The target was a cupin domain-containing protein from Hyphomicrobiales.

Target sequence: MNMNTHPRSNGELRCFGNTLVAIRFSSLASDDKISVIEHWMPWGETPPLHVHHREDEVFHLLEGEMRFQIGQREVRASARQTLVAPKGIPHSFRVESVAGAHCLTITWR

Starting antibody Fv, with each chain numbered sequentially: VH: QVQLVQSGAEVKKPGASVKVSCKASGYNFIRSAMHWVRQAPGQRLEWMGWIDGKNGTTKYSQKFQGRVTITRDTSASTAYMELSSLRSEDTAVYYCAGLVEDEVTKHPRFYWGQGTLVTVSS VL: DIQMTQSPSTLSASVGDRVTITCRASQSIYKYLAWYQQKPGKAPKLLIYDASILQSGVPSRFSGSGSGTEFTLTISSLQPDDFATYYCQQEYTSELTFGQGTKVEIK

Predicted starting complex, target first:
Amino acid sequence: MNMNTHPRSNGELRCFGNTLVAIRFSSLASDDKISVIEHWMPWGETPPLHVHHREDEVFHLLEGEMRFQIGQREVRASARQTLVAPKGIPHSFRVESVAGAHCLTITWR
Amino acid sequence: QVQLVQSGAEVKKPGASVKVSCKASGYNFIRSAMHWVRQAPGQRLEWMGWIDGKNGTTKYSQKFQGRVTITRDTSASTAYMELSSLRSEDTAVYYCAGLVEDEVTKHPRFYWGQGTLVTVSS
Amino acid sequence: DIQMTQSPSTLSASVGDRVTITCRASQSIYKYLAWYQQKPGKAPKLLIYDASILQSGVPSRFSGSGSGTEFTLTISSLQPDDFATYYCQQEYTSELTFGQGTKVEIK
Repeated sequence: MNMNTHPRSNGELRCFGNTLVAIRFSSLASDDKISVIEHWMPWGETPPLHVHHREDEVFHLLEGEMRFQIGQREVRASARQTLVAPKGIPHSFRVESVAGAHCLTITWR
Repeated sequence: QVQLVQSGAEVKKPGASVKVSCKASGYNFIRSAMHWVRQAPGQRLEWMGWIDGKNGTTKYSQKFQGRVTITRDTSASTAYMELSSLRSEDTAVYYCAGLVEDEVTKHPRFYWGQGTLVTVSS
Repeated sequence: DIQMTQSPSTLSASVGDRVTITCRASQSIYKYLAWYQQKPGKAPKLLIYDASILQSGVPSRFSGSGSGTEFTLTISSLQPDDFATYYCQQEYTSELTFGQGTKVEIK
């Protein structure tokens, strides 16, 4: 794989509701195999319980605290911790820290 | 110790605007959000919105979207809530509520200002 | 948004009574529920957070229970200082919502 031929995403910020998002590596750049997205989420951010059927989702925390529900398992994560939400397994999370959370979300097919 | 001190009571006419201030002390203002909540006489507490202390991002209750503006001055550790096009139904006590980690338990909790009575009458 | 429903709206009680107030959420808020006490002309005072954890400095006659959608505040032996209005509040999301309140009055 030649990483130098992929488009560089240089932190173009977009708002999705109350979340700031930057695409760090587009799935288009990897033949729809890998994406890397950086999130800044406020306290109390809670997406609905959801499942990805075609990709694993990896969360790597840079700052803050998050509570994850992954299937039947509850896991708390903080800075430098990494979690995997496997494809086919429902998951959700909540941002627990008052200052919000900063994480990378990596999808992998 | 955490303190939130609000500006004094105000009397306004319908159609005017009001701007209430909330000065925070005893915690790191920029590392947390400031919420605004009001309570009309005999009514429940009603969330209006919040502002992030660091980046100034806001979220507003759908009910107040278009009439409420929340701002902050980080150098003064002060948040502001402005409500425009006032109606008599806007008569209420307006509270700021700061989201802060409890020093002992580390649990996020809200600390409340003393409240600001805004009376809207002709 | 997440709706919070309290019952009863008003409750008459005597000093020494056991008082129970309930709160229902329109969807699961897990444990993210706070109970507040409010007296006339005062800001709300936090009593209980995480559904069951007593805030520092709050008398042990106050207790909370529940998770998910159903929650209870109990005052085991009502004292004169406890005549007030009580509110539940969800803090699962940042878009805070409150119950309509329960006024506890002297019988």

All structures and changes in binding described here were computed, and none was measured in the lab.

## Variant 1: heavy-chain P108I

Heavy-chain Pro108, in CDR-H3, packed against target Val98. Against the target, P108I made for a worse predicted binder, and the starting design remained the running best. Isoleucine still touched Val98, so the contacts did not explain the loss. Proline restricts the backbone, and may have helped hold the loop in shape.

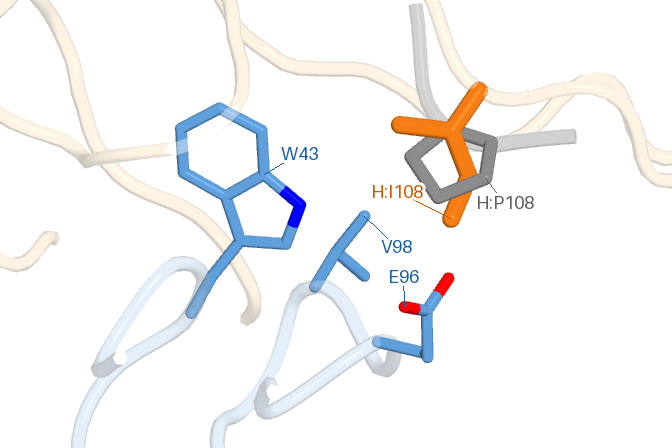
Heavy-chain P108I near target Trp43, Glu96 and Val98, with the old side chain gray, the new one orange and target residues blue. Throughout, dashed lines are the polar contacts of just the one model drawn; the text goes by what most predictions agree on, which may be fewer bonds.

## Variant 2: light-chain E91Y

Light-chain Glu91, in CDR-L3, lay against target Trp43 and formed a backbone hydrogen bond to target Arg94. The prediction for E91Y was sharply reduced binding, so it was dropped. The complex could not be modelled reliably, which left the cause open, though the ring may have been too bulky for these surroundings.

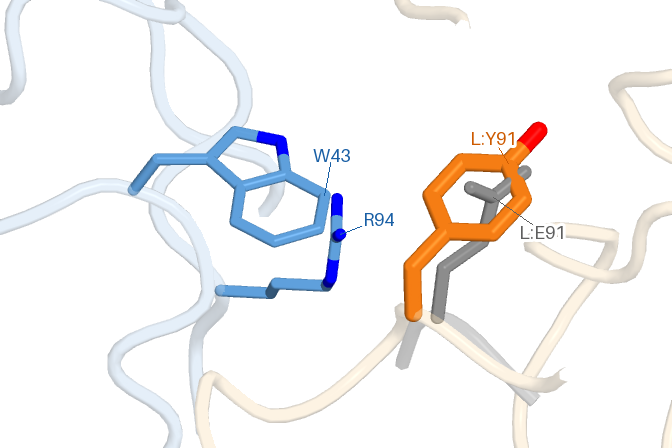
Light-chain E91Y, overlaid on the earlier pose, with target Trp43 and Arg94.

## Variant 3: light-chain Y32R and Y92P

Light-chain Tyr32, in CDR-L1, hydrogen-bonded to target Arg67 and Glu96 and packed on Arg94 and Glu96. Light-chain Tyr92, in CDR-L3, rested on target Thr46 and Arg94, with a backbone hydrogen bond to the latter. Once both were replaced, the antibody was predicted to bind far more loosely, and the pair was discarded.

No trustworthy pose emerged. A positive charge near target arginines could have been repelled, and proline could have distorted CDR-L3, but the effects could not be separated.

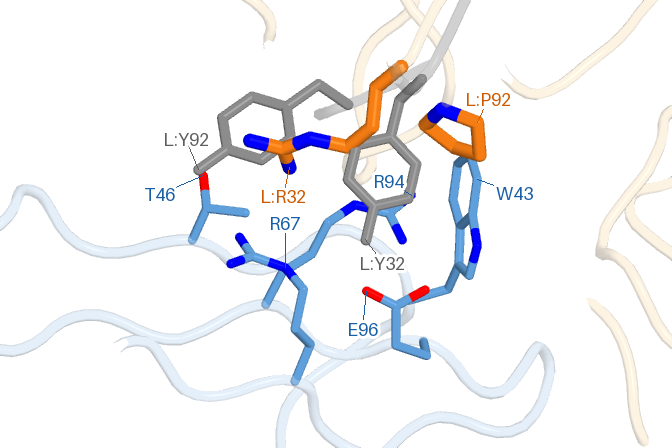
Light-chain Y32R and Y92P, overlaid on the earlier pose, with target Trp43, Thr46, Arg67, Arg94 and Glu96.

## Variant 4: heavy-chain L99Y

Heavy-chain Leu99, in CDR-H3, contacted the hydrophobic target residues Trp43 and Val98. L99Y made for a much worse binder in the model and was not kept. Its placement on the target was too uncertain to interpret, but a long, rigid tyrosine may have fitted poorly where leucine had sat.

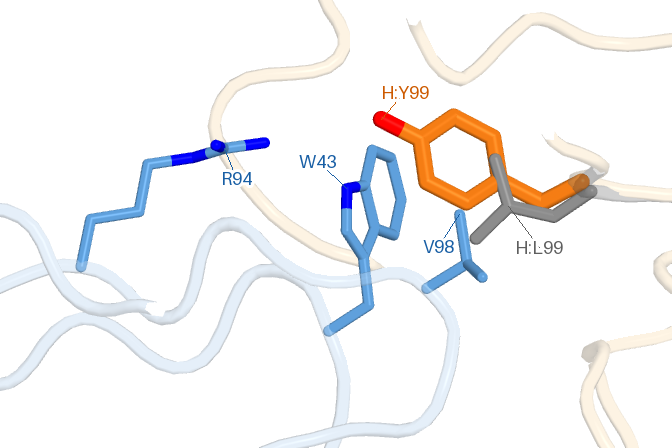
Heavy-chain L99Y, overlaid on the earlier pose, with target Trp43, Arg94 and Val98.

## Variant 5: heavy-chain P108R

This mutation put arginine in place of the CDR-H3 proline that touched target Val98. The predicted call was a large drop in binding, leaving the running best unchanged. There was no dependable pose to inspect. Like isoleucine, arginine gave up proline's rigidity, and a charge beside a nonpolar side chain may have added to the cost.

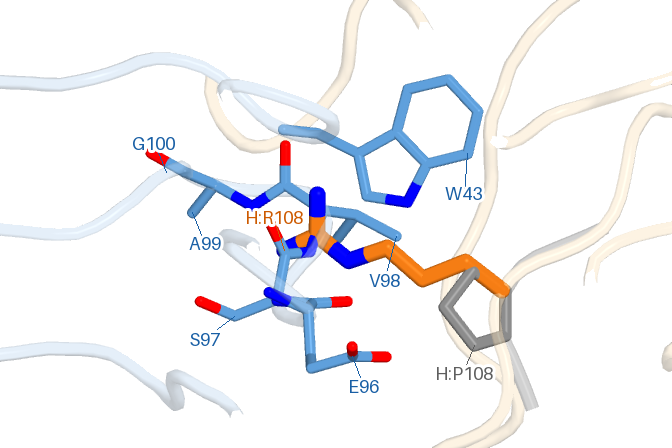
Heavy-chain P108R, overlaid on the earlier pose, with target Trp43 and Glu96 through Gly100.

## Variant 6: heavy-chain A33P

Heavy-chain Ala33, in CDR-H1, had no consistent contact with the target. With A33P in place, the antibody was predicted to bind more tightly, and this variant became the running best.

Proline reached target Val98, and CDR-H2 engaged as well: heavy-chain Asp52 met target Pro42, heavy-chain Asn55 met target Leu20, and heavy-chain Lys54 formed a salt bridge with target Glu63. The compact ring probably added nonpolar contact while settling the neighboring loop against the target.

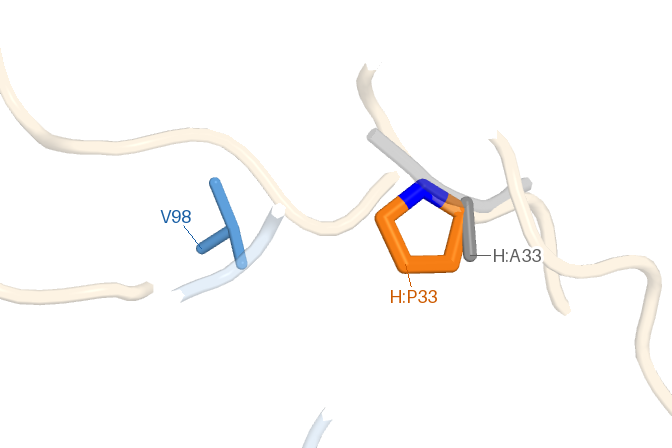
Heavy-chain A33P with target Val98.

## Variant 7: light-chain E91Y

E91Y was tried again, now alongside heavy-chain Pro33, replacing the glutamate that contacted target Trp43 and Arg94. It made for a far worse predicted binder and was set aside.

Tyrosine preserved both contacts, but the antibody shifted. Heavy-chain Phe110 left target Trp43, while light-chain Tyr32 lost its hydrogen bond to target Arg67 and its packing on Glu96. Accommodating the ring seemed to come at the expense of its neighbors.

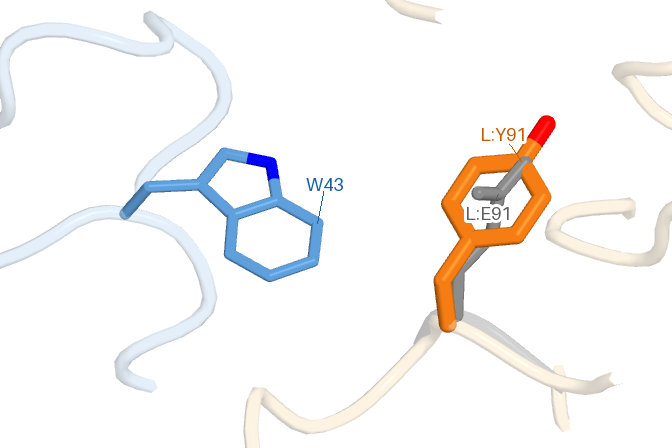
Light-chain E91Y with target Trp43.

## Variant 8: heavy-chain D52A and N55L

In CDR-H2, heavy-chain Asp52 sat against target Pro42, and heavy-chain Asn55 against target Leu20. The prediction for this pair was enhanced binding, and both mutations were carried into the new running best.

Ala52 only grazed target Pro42, whereas Leu55 spread across target Trp40, Met41 and Pro42. Heavy-chain Lys54 also reached target Ala99, and heavy-chain Glu101 gained a hydrogen bond to the backbone of target Val98. Nonpolar side chains plausibly suited this hydrophobic patch, since they are cheaper to strip of water, but neither mutation was tested alone.

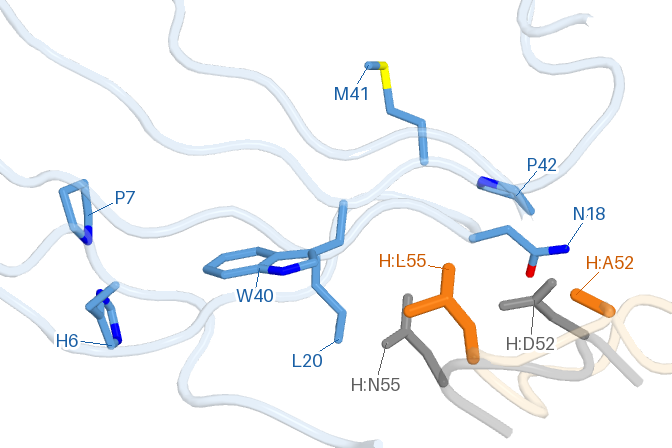
Heavy-chain D52A and N55L near target Asn18, Leu20, Trp40, Met41 and Pro42.

## Variant 9: heavy-chain F110V

Heavy-chain Phe110, in CDR-H3, only brushed target Trp43 in the running best. Once it became valine, modelled binding was looser, so phenylalanine stayed.

Valine had no lasting target contact. Heavy-chain Glu101 also lost its hydrogen bond to target Val98, and light-chain Glu91 came away from target Trp43. The phenyl ring may therefore have mattered chiefly as a support for nearby residues.

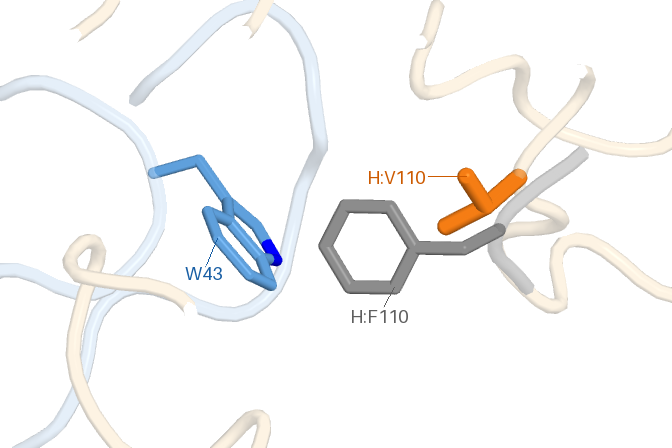
Heavy-chain F110V with target Trp43.

## Variant 10: heavy-chain E101L and light-chain Y92N

Heavy-chain Glu101, in CDR-H3, packed on target Val98 and hydrogen-bonded to its backbone. Light-chain Tyr92 both packed on and hydrogen-bonded to target Thr46 and Arg94. Together the mutations made for a worse predicted binder and were dropped.

Leu101, whose side chain cannot form hydrogen bonds, scarcely reached target Val98. The smaller Asn92 only skimmed target Gly44, Thr46 and Arg94. Either loss could have been responsible.

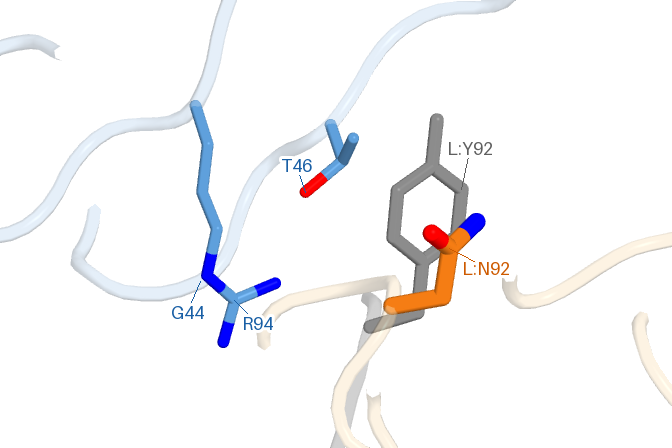
Light-chain Y92N, with the old binder overlaid on the new pose, near target Gly44, Thr46 and Arg94.

## Variant 11: light-chain E91Y and S94G

Light-chain Glu91 and Ser94 both contacted target Trp43 from CDR-L3, and Glu91 also had its backbone hydrogen bond to target Arg94. The predicted call was essentially no change in binding, and the running best stood.

Tyr91 retained the glutamate's contacts, while Gly94 lightly touched target Trp43 and Gly44. New hydrogen bonds joined heavy-chain Thr57 to the backbone of target Asn18, and light-chain Tyr30 to target Glu74. Glycine may have given the loop freedom to accept the ring. However, CDR-H2 had also changed since E91Y was last tried, so glycine could not be given sole credit.

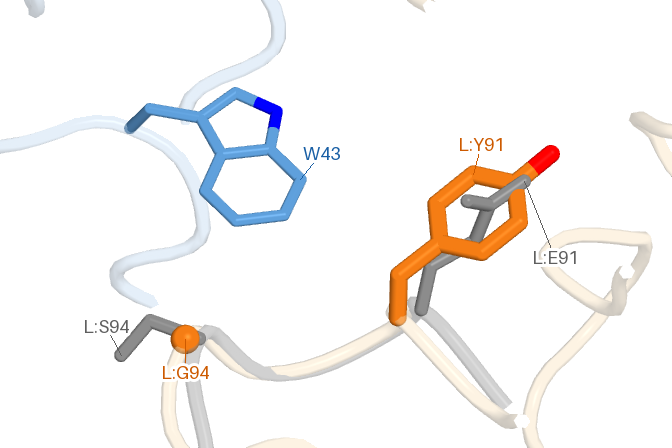
Light-chain E91Y and S94G with target Trp43.

## Variant 12: heavy-chain L99Y

L99Y was revisited in the current running best, where leucine still lay against target Trp43 and Val98. With tyrosine there, the antibody was expected to bind more loosely, and leucine was retained.

The ring touched the same target residues, but heavy-chain Glu101 lost its hydrogen bond to target Val98, and light-chain Glu91 no longer packed on target Trp43. The extra bulk probably nudged these neighbors out of position.

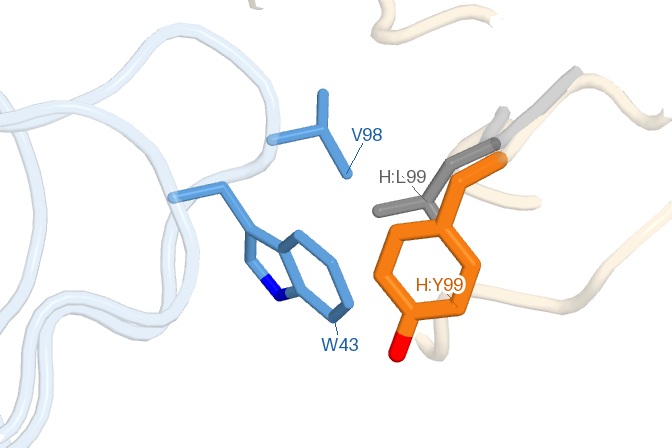
Heavy-chain L99Y with target Trp43 and Val98.

## Variant 13: heavy-chain L99R and light-chain Y30A

Heavy-chain Leu99 packed on target Trp43 and Val98, and light-chain Tyr30, in CDR-L1, leaned on target Arg67. The pair made for a much worse predicted binder and was not kept.

Arg99 maintained the packing but brought its positive charge close to target Arg94, and Ala30 lost touch with the target. Heavy-chain Arg31 gained a backbone hydrogen bond with target Ala99, but the hydrogen bonds from heavy-chain Glu101 to target Val98 and from light-chain Tyr92 to target Thr46 disappeared. Crowding, repulsion and the missing ring may all have contributed.

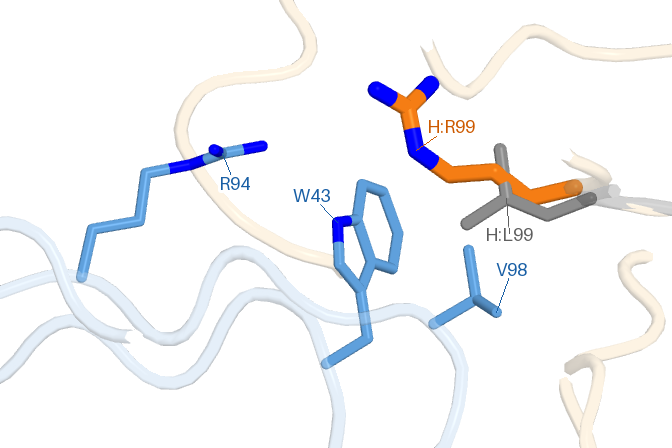
Heavy-chain L99R with target Trp43, Arg94 and Val98.

## Variant 14: heavy-chain K54W and light-chain Y32W

Heavy-chain Lys54 formed the salt bridge with target Glu63 and touched target Ala99. Light-chain Tyr32 packed on target Arg94 and Glu96 and hydrogen-bonded to Glu96. The prediction for the two tryptophans was greatly reduced binding, so neither was carried forward.

Trp54 lost the salt bridge and hardly met target Ala99. Trp32 kept the packing without the hydrogen bond, and heavy-chain Glu101 lost its bond to target Val98. Larger rings apparently could not replace these polar pairings, though each mutation's share was unknown.

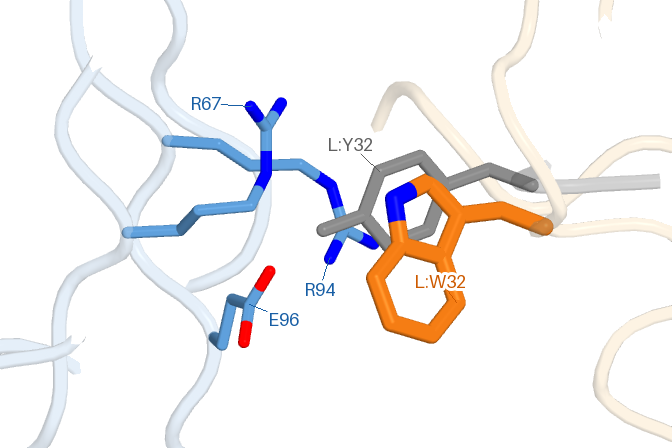
Light-chain Y32W with target Arg67, Arg94 and Glu96.

## Variant 15: heavy-chain R31S and light-chain Y92F

Heavy-chain Arg31, in CDR-H1, rested on target Ala99. Light-chain Tyr92 packed on target Thr46 and Arg94, hydrogen-bonding to Thr46 and, through its backbone, to Arg94. Once both were changed, the antibody was predicted to bind about as before, and the running best was retained.

Ser31 made a backbone-to-backbone hydrogen bond with target Ala99. Phe92 kept everything except the hydrogen bond to target Thr46. Unless the mutations offset each other, the tyrosine's ring mattered more than its hydroxyl.

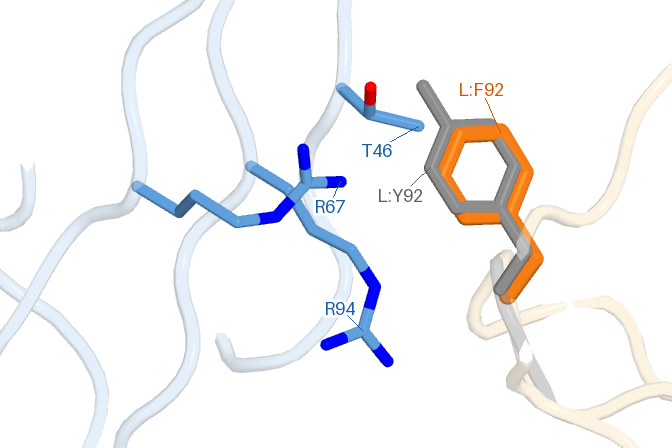
Light-chain Y92F with target Thr46, Arg67 and Arg94.

## Variant 16: heavy-chain A52L and light-chain Y92Q

Heavy-chain Ala52 was just within reach of target Pro42, while light-chain Tyr92 engaged target Thr46 and Arg94. These mutations made for a worse binder in the model and were discarded.

Leu52 packed on target Pro42, and Gln92 hydrogen-bonded to the backbone of target Thr46 but left Arg94. The antibody moved, gaining contacts with target Pro42, Trp43 and Glu45, while heavy-chain Trp50, Lys54 and Leu55 lost their packing on target Trp43, Ala99 and Met41, respectively. Either added bulk or the missing ring could have driven this unfavorable exchange.

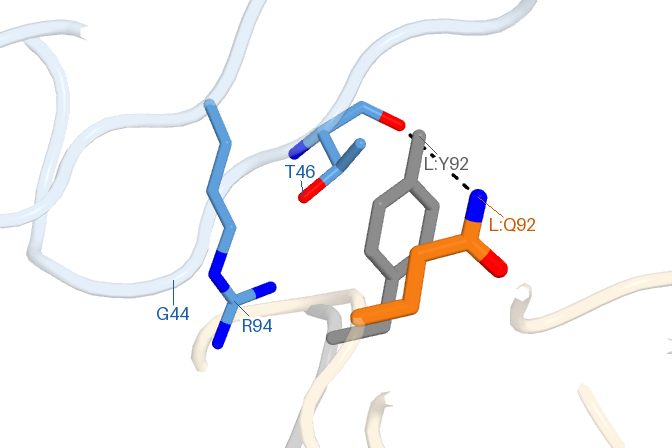
Light-chain Y92Q, with the old binder overlaid on the new pose, near target Gly44, Thr46 and Arg94.

## Variant 17: heavy-chain H35L and light-chain S94V

Heavy-chain His35, in CDR-H1, made glancing contact with target Trp43, and light-chain Ser94 packed on it. The predicted call was a steep fall in binding, and the running best held.

Val94 still met target Trp43, but Leu35 had no stable target contact. Light-chain Glu91 slipped off Trp43, and heavy-chain Glu101 lost its hydrogen bond to target Val98. These small contact changes hardly explained so large a fall, although either branched side chain might have disturbed the pocket around the tryptophan.

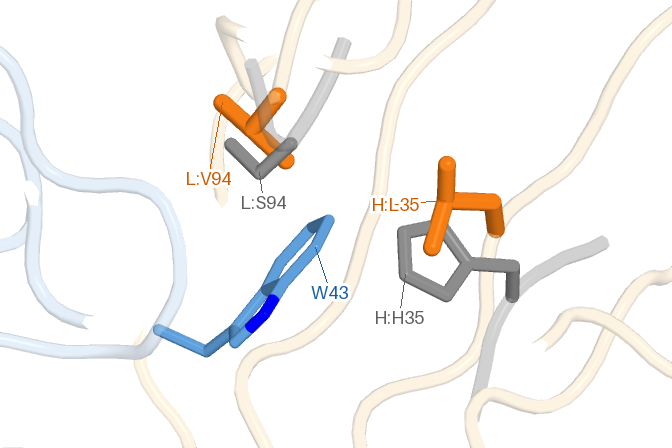
Heavy-chain H35L and light-chain S94V with target Trp43.

## Variant 18: heavy-chain P33F and W50I

Heavy-chain Pro33 touched target Val98, and heavy-chain Trp50, in CDR-H2, covered target Pro42 and Trp43. With both mutations in place, predicted binding was far looser, and they were dropped.

Phe33 reached target Trp40, Met41, Pro42 and Ala99, while Ile50 kept only Pro42. The pose shifted and new contacts formed, including a salt bridge from heavy-chain Lys59 to target Glu45. However, heavy-chain Lys54 lost its salt bridge to target Glu63, and both it and heavy-chain Arg31 left target Ala99. Redistributing the bulk probably unseated these loops.

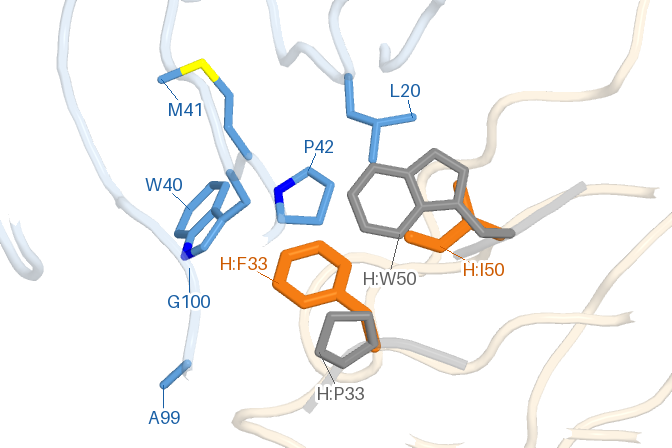
Heavy-chain P33F and W50I, with the old binder overlaid on the new pose, near target Trp40, Met41, Pro42 and Ala99.

## What the predictions favored

The overall best was variant 8, carrying heavy-chain A33P, D52A and N55L. It was predicted to bind far better than the starting design, with moderate confidence in the modelled interface.

Final sequence: VH: QVQLVQSGAEVKKPGASVKVSCKASGYNFIRSPMHWVRQAPGQRLEWMGWIAGKLGTTKYSQKFQGRVTITRDTSASTAYMELSSLRSEDTAVYYCAGLVEDEVTKHPRFYWGQGTLVTVSS VL: DIQMTQSPSTLSASVGDRVTITCRASQSIYKYLAWYQQKPGKAPKLLIYDASILQSGVPSRFSGSGSGTEFTLTISSLQPDDFATYYCQQEYTSELTFGQGTKVEIK

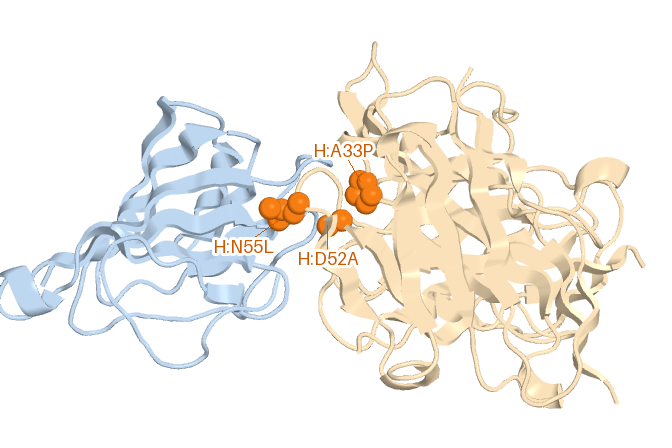
The whole final complex, with the target pale blue, the binder pale orange and the side chains that differ from the start as orange spheres.

The predictions favored a close fit around target Trp43 and Val98. Heavy-chain Trp50 and Leu99 and light-chain Glu91, Ser94 and Leu96 surrounded the tryptophan, with heavy-chain Phe110 as a likely support. Compact, rigid prolines at heavy-chain positions 33 and 108 suited the valine. Along target Trp40 to Pro42, the preferred combination was a small alanine at heavy-chain position 52 with a hydrophobic leucine at 55.

Around this core, the favored design paired positively charged heavy-chain Lys54 with target Glu63, and hydrogen-bonded heavy-chain Glu101 to the backbone of target Val98. Light-chain Tyr32 offered a ring and a hydrogen bond to target Glu96, while an aromatic residue at light-chain position 92 covered target Thr46 and Arg94. Much of this evidence came from paired mutations, so individual roles remained inferences.

The predictions argued against longer side chains at heavy-chain position 99, replacing heavy-chain Pro108, shrinking heavy-chain Phe110, and introducing light-chain Tyr91 on its own. More tentatively, they disfavored new positive charge near target Arg94, and bulky substitutions that gave up an existing salt bridge or hydrogen bond.